Mutating a nanobody against a DUF1579 domain-containing protein

The surface this nanobody covers is a stretch of beta strands and neighboring loops on a DUF1579 domain-containing protein from Planctomycetaceae. The strands mix methionines and aromatic rings with polar side chains, while the loops present prolines and glutamates.

Target sequence: MFDKPQAEHSWLDPLLGNWLTEAECQMGPGEPTHHSTGETICRSMEGMWYLLEGYGEEPEGGRWSTLMCLGYDSKKSCYTGTFVGSMMTHLWLYSNGVVSEGTKLILDTEGPNYHGEGMTSYKDIVELIDDSHWVLTSEMLTEEGEWQHIMTSHYRRKT

Starting nanobody sequence: EVQLVESGGGVVQPGRSLRLSCAASGFTISDSTMHWVRQAPGKGLEWIGNIWRKGRTDYNPSLKSLVTISRDDSTNTLYLQMNSLRAEDTAIYYCAKGKYFYGHHVLGSIMDYWGKGTLVTVSS

Structure prediction before any mutation:
Amino acid sequence: MFDKPQAEHSWLDPLLGNWLTEAECQMGPGEPTHHSTGETICRSMEGMWYLLEGYGEEPEGGRWSTLMCLGYDSKKSCYTGTFVGSMMTHLWLYSNGVVSEGTKLILDTEGPNYHGEGMTSYKDIVELIDDSHWVLTSEMLTEEGEWQHIMTSHYRRKT
Amino acid sequence: EVQLVESGGGVVQPGRSLRLSCAASGFTISDSTMHWVRQAPGKGLEWIGNIWRKGRTDYNPSLKSLVTISRDDSTNTLYLQMNSLRAEDTAIYYCAKGKYFYGHHVLGSIMDYWGKGTLVTVSS
């Protein structure tokens, strides 16, 4: 009756634990570069879902939190999930997630086009570096049809 | 109706200081994030820094020791103080009104209104 975790689910195990988060965002050439720091706690829901709770502060003292939920859809043979944050109302839906070269999970999603109107495509890339370090990068599809790097976030294991 | 007008540019000698002004109209400057950007001859745009709504400032790390951003809310005016000017600081300097958002995991921003710019020439 219950579905069981597979090897694809446990591929996410290196994300478990408590992390210091350091991120840099630039939405394009000549745009502002924003740096932020925070903490992330990743827990497993019985090996089926991995819940990443992020916490940090706005530049002028407001607090924010996020929740990224990652799993593997055994029927579709792809990684899937969601992303939400306390500062936004858009629900990011991850689809078509695939592991490349054993160390990179590449997830498709859609969201607001910050340089225009409507929605555009994004890729979030989770890369496992070593037992104490992983990286999340994001790319946004431009109106010219090119993928533009917009964010890098380093997660470094706390003690 | 949003307008940004830079002033205070001109020719200065290396090693001197210069303060640029940006007069804003059509909005209250302290309700927005405000930016300075420059473009040297033949180069792309380079973000200098910004001032947040409550007065916090952030800077391009390569310029942090050379510049200071401030504003006067009573006159709705943004300032850029530049010290120890060098020939490579020759550029058109723009002020810009920011539009920021949570850019998918972290805070991001873009600049949606720009001034016409003011030319600063540092010549020996």
């Amino acid at each position: 009756m219950f579905d069981k975790p597979q090897a694809e689910h446990s591929w996410l195990d290196p994300l478990l634990g408590n992390w210091l988060t350091e991120a840099e965002c630039q939405m394009g050439p000549g745009e502002p570069t924003h740096h932020s720091t925070g903490e992330t706690i990743c827990r497993s829901m019985e090996g089926m879902w991995y819940l990443l709770e992020g916490y940090g502060e706005e530049p002028e003292g407001g607090r924010w939190s996020t929740l990224m939920c990652l799993g593997y859809d055994s029927k579709k043979s792809c990684y899937t999930g969601t992303f939400v944050g306390s500062m936004m109302t858009h629900l990011w839906l991850y689809s078509n997630g695939v592991v490349s070269e054993g160390t990179k999970l590449i997830l498709d999603t859609e969201g607001p086009n910050y340089h225009g109107e409507g929605m555009t495509s994004y890729k979030d890339i989770v890369e496992l570096i070593d037992d104490s370090h992983w990286v999340l990068t994001s790319e946004m599809l431009t109106e010219e049809g090119e993928w533009q790097h917009i964010m890098t976030s380093h997660y470094r294991r706390k003690t | 109706e949003v307008q940004l007008v830079e002033s205070g540019g001109g020719v200065v000698q290396p090693g001197r200081s210069l303060r640029l002004s940006c007069a804003a109209s059509g909005f209250t400057i302290s309700d927005s994030t405000m930016h300075w950007v420059r473009q040297a001859p033949g180069k792309g745009l380079e973000w200098i820094g910004n001032i947040w709504r409550k007065g916090r400032t952030d800077y391009n790390p390569s310029l942090k020791s050379l510049v200071t951003i401030s504003r006067d809310d009573s006159t709705n005016t943004l300032y850029l103080q530049m010290n120890s000017l060098r020939a490579e600081d020759t550029a058109i300097y723009y002020c810009a009104k920011g539009k920021y958002f949570y850019g998918h995991h972290v805070l991001g921003s873009i600049m949606d209104y720009w001034g016409k710019g003011t030319l600063v020439t540092v010549s020996s």

All structures and effects on binding described here come from computer prediction, not from laboratory measurement. Residues are numbered sequentially along each chain, without an antibody numbering scheme. Each round mutates the reference, meaning the best binder so far, and is judged against it.

Q: Say we engineer N50F into the binder's CDR2 in round 1. Gain, loss, or no real change in predicted binding?

A: A predicted loss. The binder's N50 has no steady contact with the target, and with phenylalanine there the nanobody cannot be placed reliably. The contacts do not explain the result, and the starting design remains the reference.

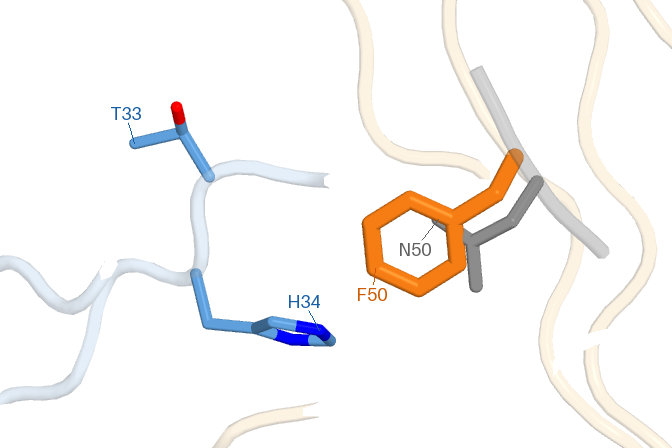
Binder mutation N50F is shown with the old side chain in gray, the new one in orange, and target residues T33 and H34 in blue. Only one of the repeated predictions is pictured each time, with dashes for its possible hydrogen bonds; a bond that most other predictions lack is treated as absent in the text.

Q: Give me a call on S109L, in CDR3, for round 2: keep, cut, or indifferent?

A: Cut; predicted binding worsens. The binder's S109 rests against the target's H34 and hydrogen-bonds to it, whereas the leucine variant has no dependable binding arrangement. Leucine is larger and lacks a hydroxyl, so it may fit this close, polar contact poorly.

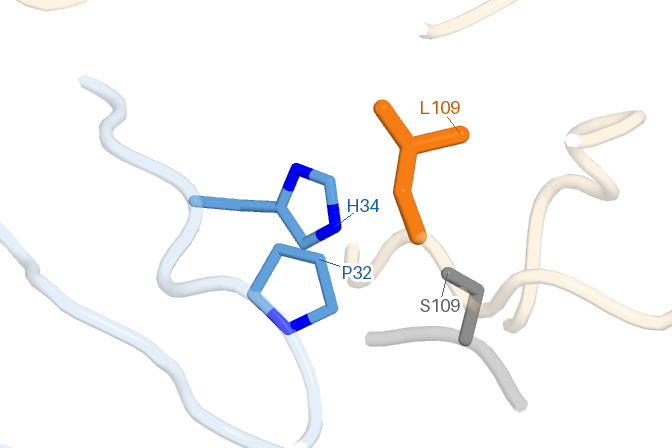
Binder mutation S109L is shown with target residues P32 and H34.

Q: In round 3, is the CDR3 variant carrying F101W and G108N a stronger or weaker binder than the reference?

A: Weaker, by prediction. The binder's F101 lies against the target's M27 and Y114, while G108 only grazes the target's C25 and H34. How the variant would sit is uncertain. Both mutations add bulk, which could crowd the loop, but neither can be blamed individually.

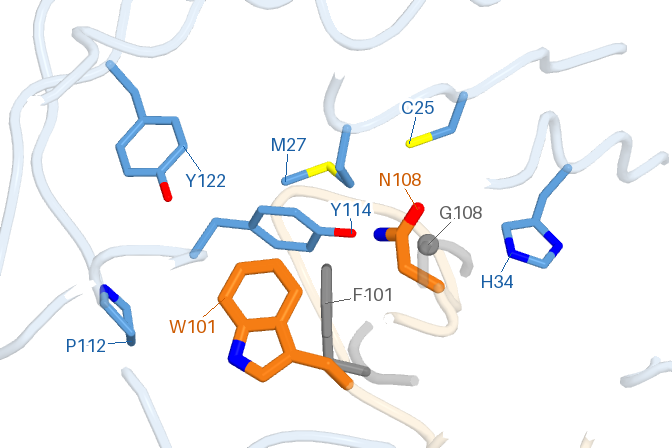
Binder mutations F101W and G108N are shown with target residues including C25, M27, H34 and Y114.

Q: Does the round 4 pair in CDR2, W52L and R53L, make the binder–target association less stable?

A: Yes, the modelled association becomes less stable. The binder's W52 spans the target's H34, P59 and E60, and the backbone of binder R53 hydrogen-bonds to that same glutamate. No convincing complex emerges for the variant. Losing a broad ring or a positive charge near an acidic loop could each matter, and this round cannot separate them.

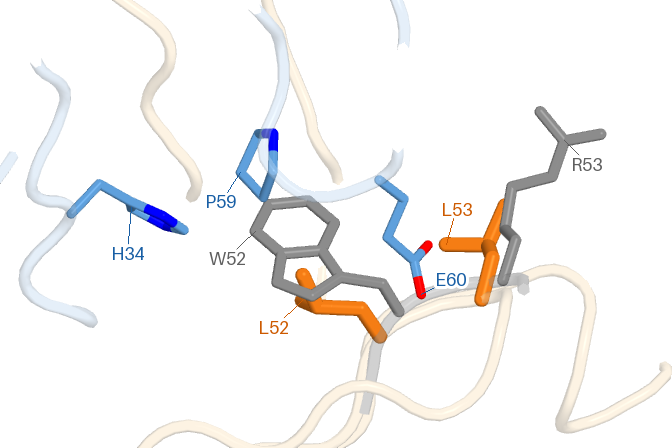
Binder mutations W52L and R53L are shown with target residues H34, P59 and E60.

Q: In round 5, will H105D in CDR3 let the binder engage the target more strongly?

A: No, it is expected to engage less strongly. The binder's H105 sits among the target's M68, F83, L136 and M151 and hydrogen-bonds to its Y94 and D124. The aspartate's contacts cannot be read with confidence. A negative charge is probably unwelcome among greasy side chains and beside another aspartate.

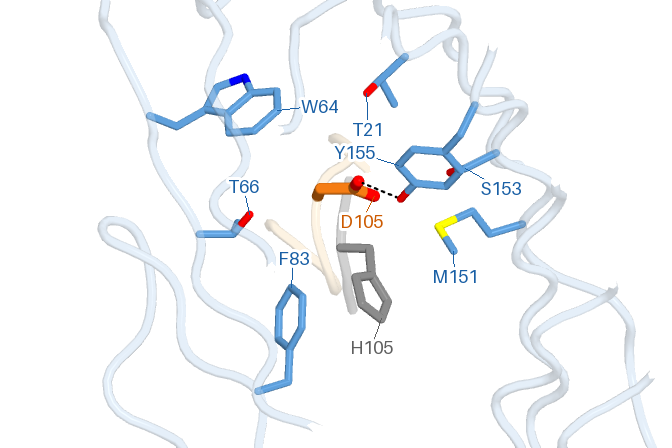
Binder mutation H105D is shown with target residues including W64, F83, M151 and S153.

Q: Say round 6 puts R56W into CDR2. Gain, loss, or no real change in predicted binding?

A: A large predicted loss. The binder's R56 lies along the target's P59 and E60, hydrogen-bonding to the proline's backbone and, through its own backbone, to the glutamate. The tryptophan variant finds no clear position on the target. A rigid, neutral ring may be a poor substitute for a flexible, positive side chain beside this acidic loop.

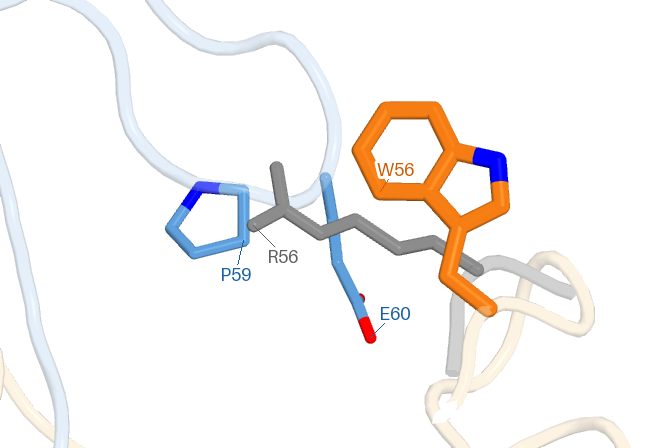
Binder mutation R56W is shown with target residues P59 and E60.

Q: What is your call on R56Y in round 7: keep, cut, or indifferent?

A: Cut; computed binding worsens. The arginine's contacts with the target's P59 and E60 again give way to an uncertain complex. Tyrosine costs less than tryptophan, but together they suggest that an aromatic ring cannot replace arginine's reach or charge here.

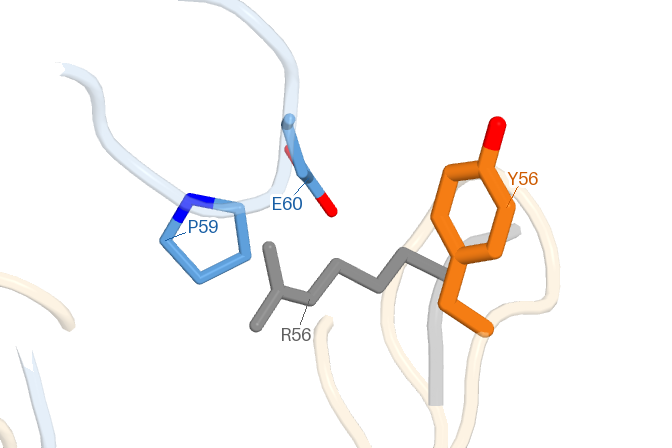
Binder mutation R56Y is shown with target residues P59 and E60.

Q: In round 8, is the CDR3 variant G103Y a stronger or weaker binder than the reference?

A: Far stronger, by prediction. The glycine only brushes the target's Y114. The tyrosine settles among the target's W92, Y122, D124, S138, I150 and M151 and hydrogen-bonds to D124. It likely helps by filling a largely hydrophobic pocket while offering the aspartate a polar partner.

Nearby contacts shift too. Binder K99 gains a hydrogen bond to the backbone of target Y114, and binder F101 reaches target C25 and H34. The binder's Y102, H104 and H105 give up contact with the target's W64, W92 and F83, respectively. G103Y is carried forward in the new reference.

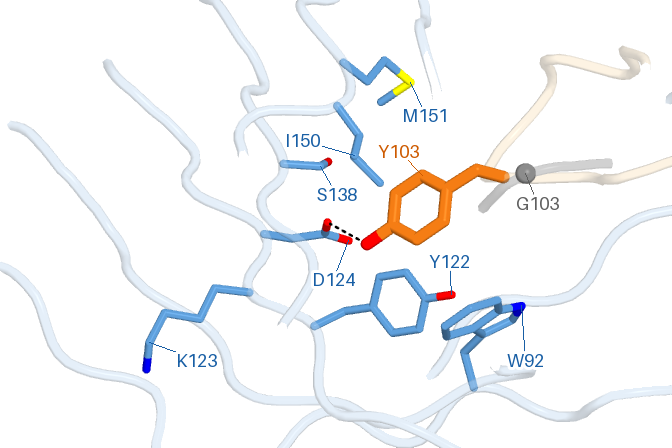
Binder mutation G103Y is shown with target residues including W92, Y122, D124, S138, I150 and M151.

Q: Does Y102W in CDR3, the mutation of round 9, make the association less stable?

A: No, predicted stability is about the same. The tyrosine touches the target's M87, M88, H90 and W92, while the tryptophan touches its E58, W64 and M87. The backbone hydrogen bond to target Y114 persists. Among other shifts, binder H105 gains a hydrogen bond to target S36, and binder H104 loses its bond to target Y94. These exchanges seem to cancel, and the reference is unchanged.

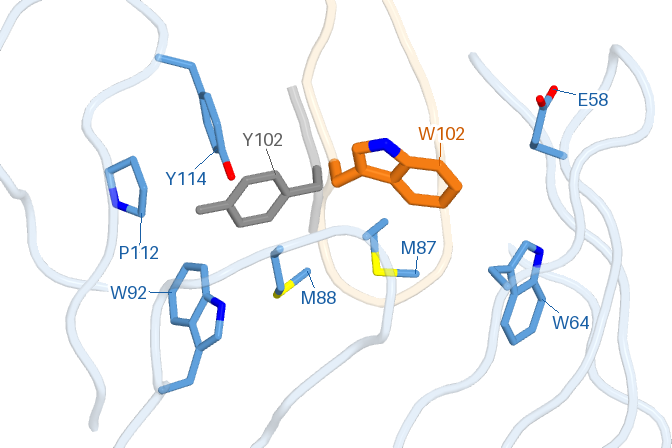
Binder mutation Y102W is shown with target residues including E58, W64, M87, M88 and W92.

Q: In round 10, will N50F in CDR2 together with L107F in CDR3 let the binder engage the target more strongly?

A: Yes, it is expected to engage more strongly. Binder position 50 goes from skimming the target's H34 to packing against it. Position 107 goes from resting on the target's P59 to only light contact with its H34, E58 and P59. Binder K99 now leans on target Y114, while binder W52 leaves target H34 and binder R53 loses its backbone bond to target E60.

The F50 ring may take over from W52 in covering the histidine. However, N50F alone fares worse in round 1, before G103Y is present, and L107F is never tried alone, so neither can claim the credit. Both join the reference.

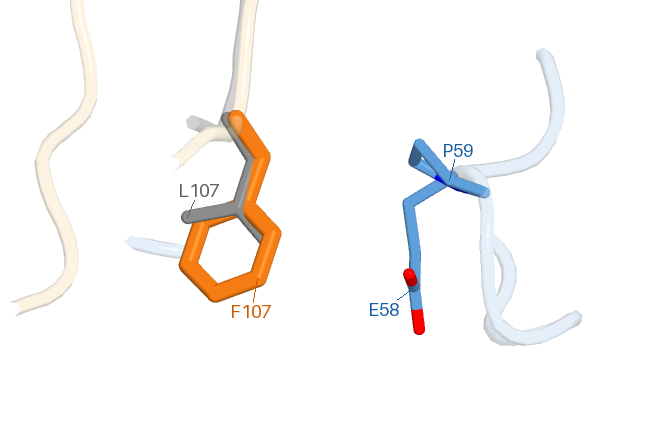
Binder mutation L107F is shown with target residues E58 and P59.

Q: Say we engineer V106N into CDR3 in round 11. Gain, loss, or no real change in predicted binding?

A: A large predicted loss. Both valine and asparagine contact the target's C25. Asparagine even adds a hydrogen bond to target S36, although binder H105 loses contact with that serine. The new bond probably fails to repay the cost of stripping water from an amide in a spot suited to a nonpolar group. V106 stays.

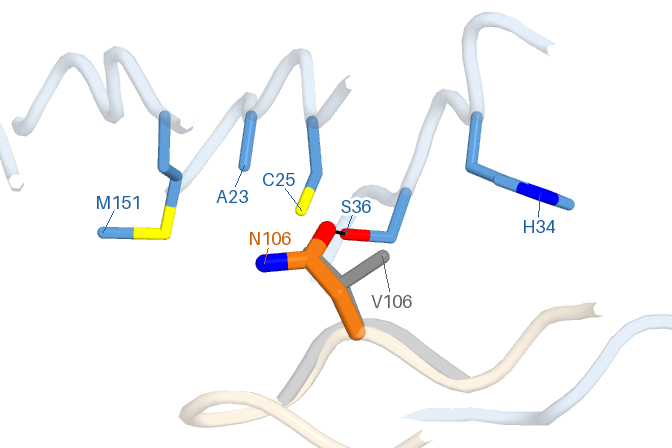
Binder mutation V106N is shown with target residues A23, C25, H34, S36 and M151.

Q: Give me a call on Y103R in round 12: keep, cut, or indifferent?

A: Indifferent; computed binding is flat. Arginine retains the tyrosine's contacts with the target's W92, Y122 and I150, forms a salt bridge with its D124 and hydrogen-bonds to its S138. Contact with target M151 goes, as does the packing of binder H104 against target D124. The pocket appears to accept either long side chain with a hydrogen-bond donor at its tip. The reference retains Y103.

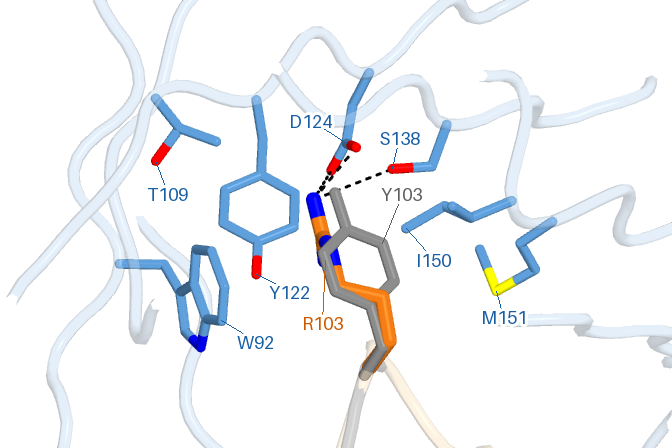
Binder mutation Y103R is shown with target residues including W92, Y122, D124, S138 and I150.

Q: In round 13, with F50 and F107 now in the binder, is the Y102W variant stronger or weaker than the reference?

A: Stronger, by prediction. Tryptophan keeps the tyrosine's contacts with the target's M87 and M88 and the backbone bond to its Y114, and adds packing against its W64. Binder H105 reaches target T21 and hydrogen-bonds to target S153, while binder V106 replaces it against target S36.

In round 9 the same mutation trades contacts, whereas here the larger ring extends them. Its value seems to depend on the surrounding binder residues. Y102W joins the reference.

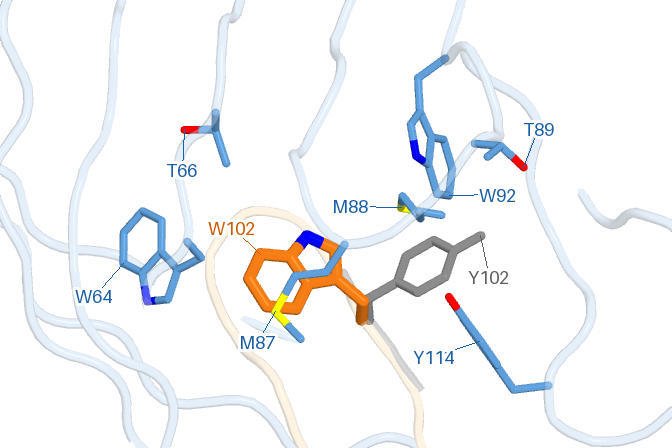
Binder mutation Y102W is shown with target residues including W64, M87, M88 and Y114.

Q: Does combining W52H in CDR2 with F101S in CDR3, in round 14, make the association less stable?

A: Yes, the modelled association becomes far less stable. Binder W52 covers the target's P59 and E60, and binder F101 nestles against its C25, M27, H34 and Y114. With smaller, more polar residues at both positions, no trustworthy bound arrangement appears. Lost aromatic surface is a plausible cause, though each mutation's share is unknown. Neither is kept.

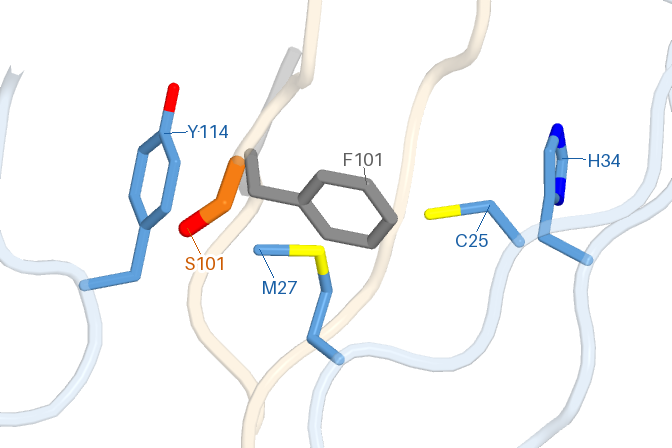
Binder mutation F101S is shown with target residues C25, M27, H34 and Y114.

Q: In round 15, will H104Y and I110H, both in CDR3, let the binder engage the target more strongly?

A: No, it is expected to engage far less strongly. Tyrosine at 104 preserves the hydrogen bonds to the target's Y94 and D124 and the packing against its F83 and L136, but swaps its M151 for W92. Histidine at 110 gives up isoleucine's packing against the target's M27, E31 and Y114, instead hydrogen-bonding to its E31 and H115.

Binder K99 also loses its bond to the backbone of target Y114, and the binder's W47 and F50 lose contact with target E31 and P32, respectively. The new polar contacts may not make up for this looser fit, but neither mutation is tested alone. Both are dropped.

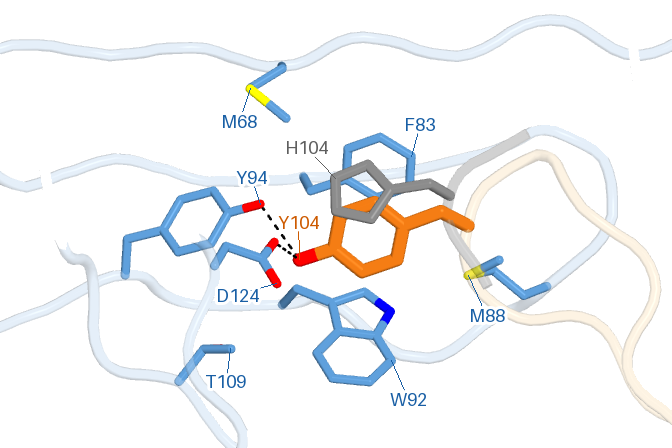
Binder mutation H104Y is shown with target residues including F83, W92, Y94 and D124.

The best design overall is the reference from round 13, carrying N50F, Y102W, G103Y and L107F. It is predicted to bind far better than the starting nanobody, and its interface is modelled with confidence.

Final sequence: EVQLVESGGGVVQPGRSLRLSCAASGFTISDSTMHWVRQAPGKGLEWIGFIWRKGRTDYNPSLKSLVTISRDDSTNTLYLQMNSLRAEDTAIYYCAKGKYFWYHHVFGSIMDYWGKGTLVTVSS

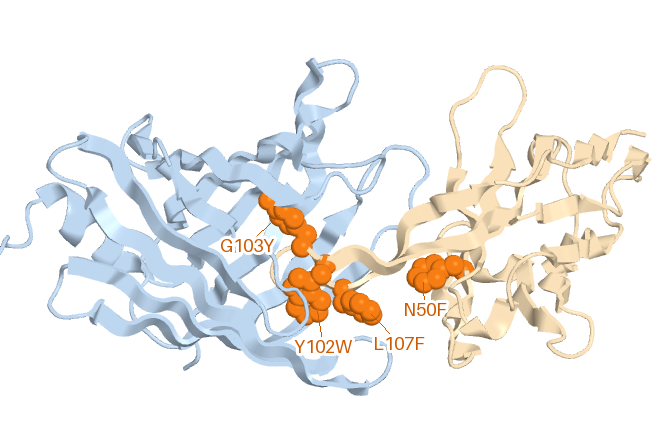
The whole final complex is shown with the target in pale blue, the binder in pale orange, and the side chains that differ from the start as orange spheres.

The predictions favor a binder whose CDR3 covers the target's strands with large side chains. The clearest preference is at binder position 103, where tyrosine or arginine lies against target W92, Y122 and I150 and bonds to target D124. Around it, the favored binder has phenylalanine at 101, histidines at 104 and 105 that combine packing with hydrogen bonds, nonpolar residues at 106 and 110, and a small serine at 109. Phenylalanines at 50 and 107 are favored as a pair, and tryptophan at 102 once they are present. In CDR2, the broad ring of W52 and the flexible, positive R56 suit the target's loop at P59 and E60.

The predictions disfavor aromatic residues at binder position 56, aspartate at 105, asparagine at 106 and leucine at 109. On the weaker evidence of paired mutations, they also argue against shrinking W52, resizing F101, or combining H104Y with I110H.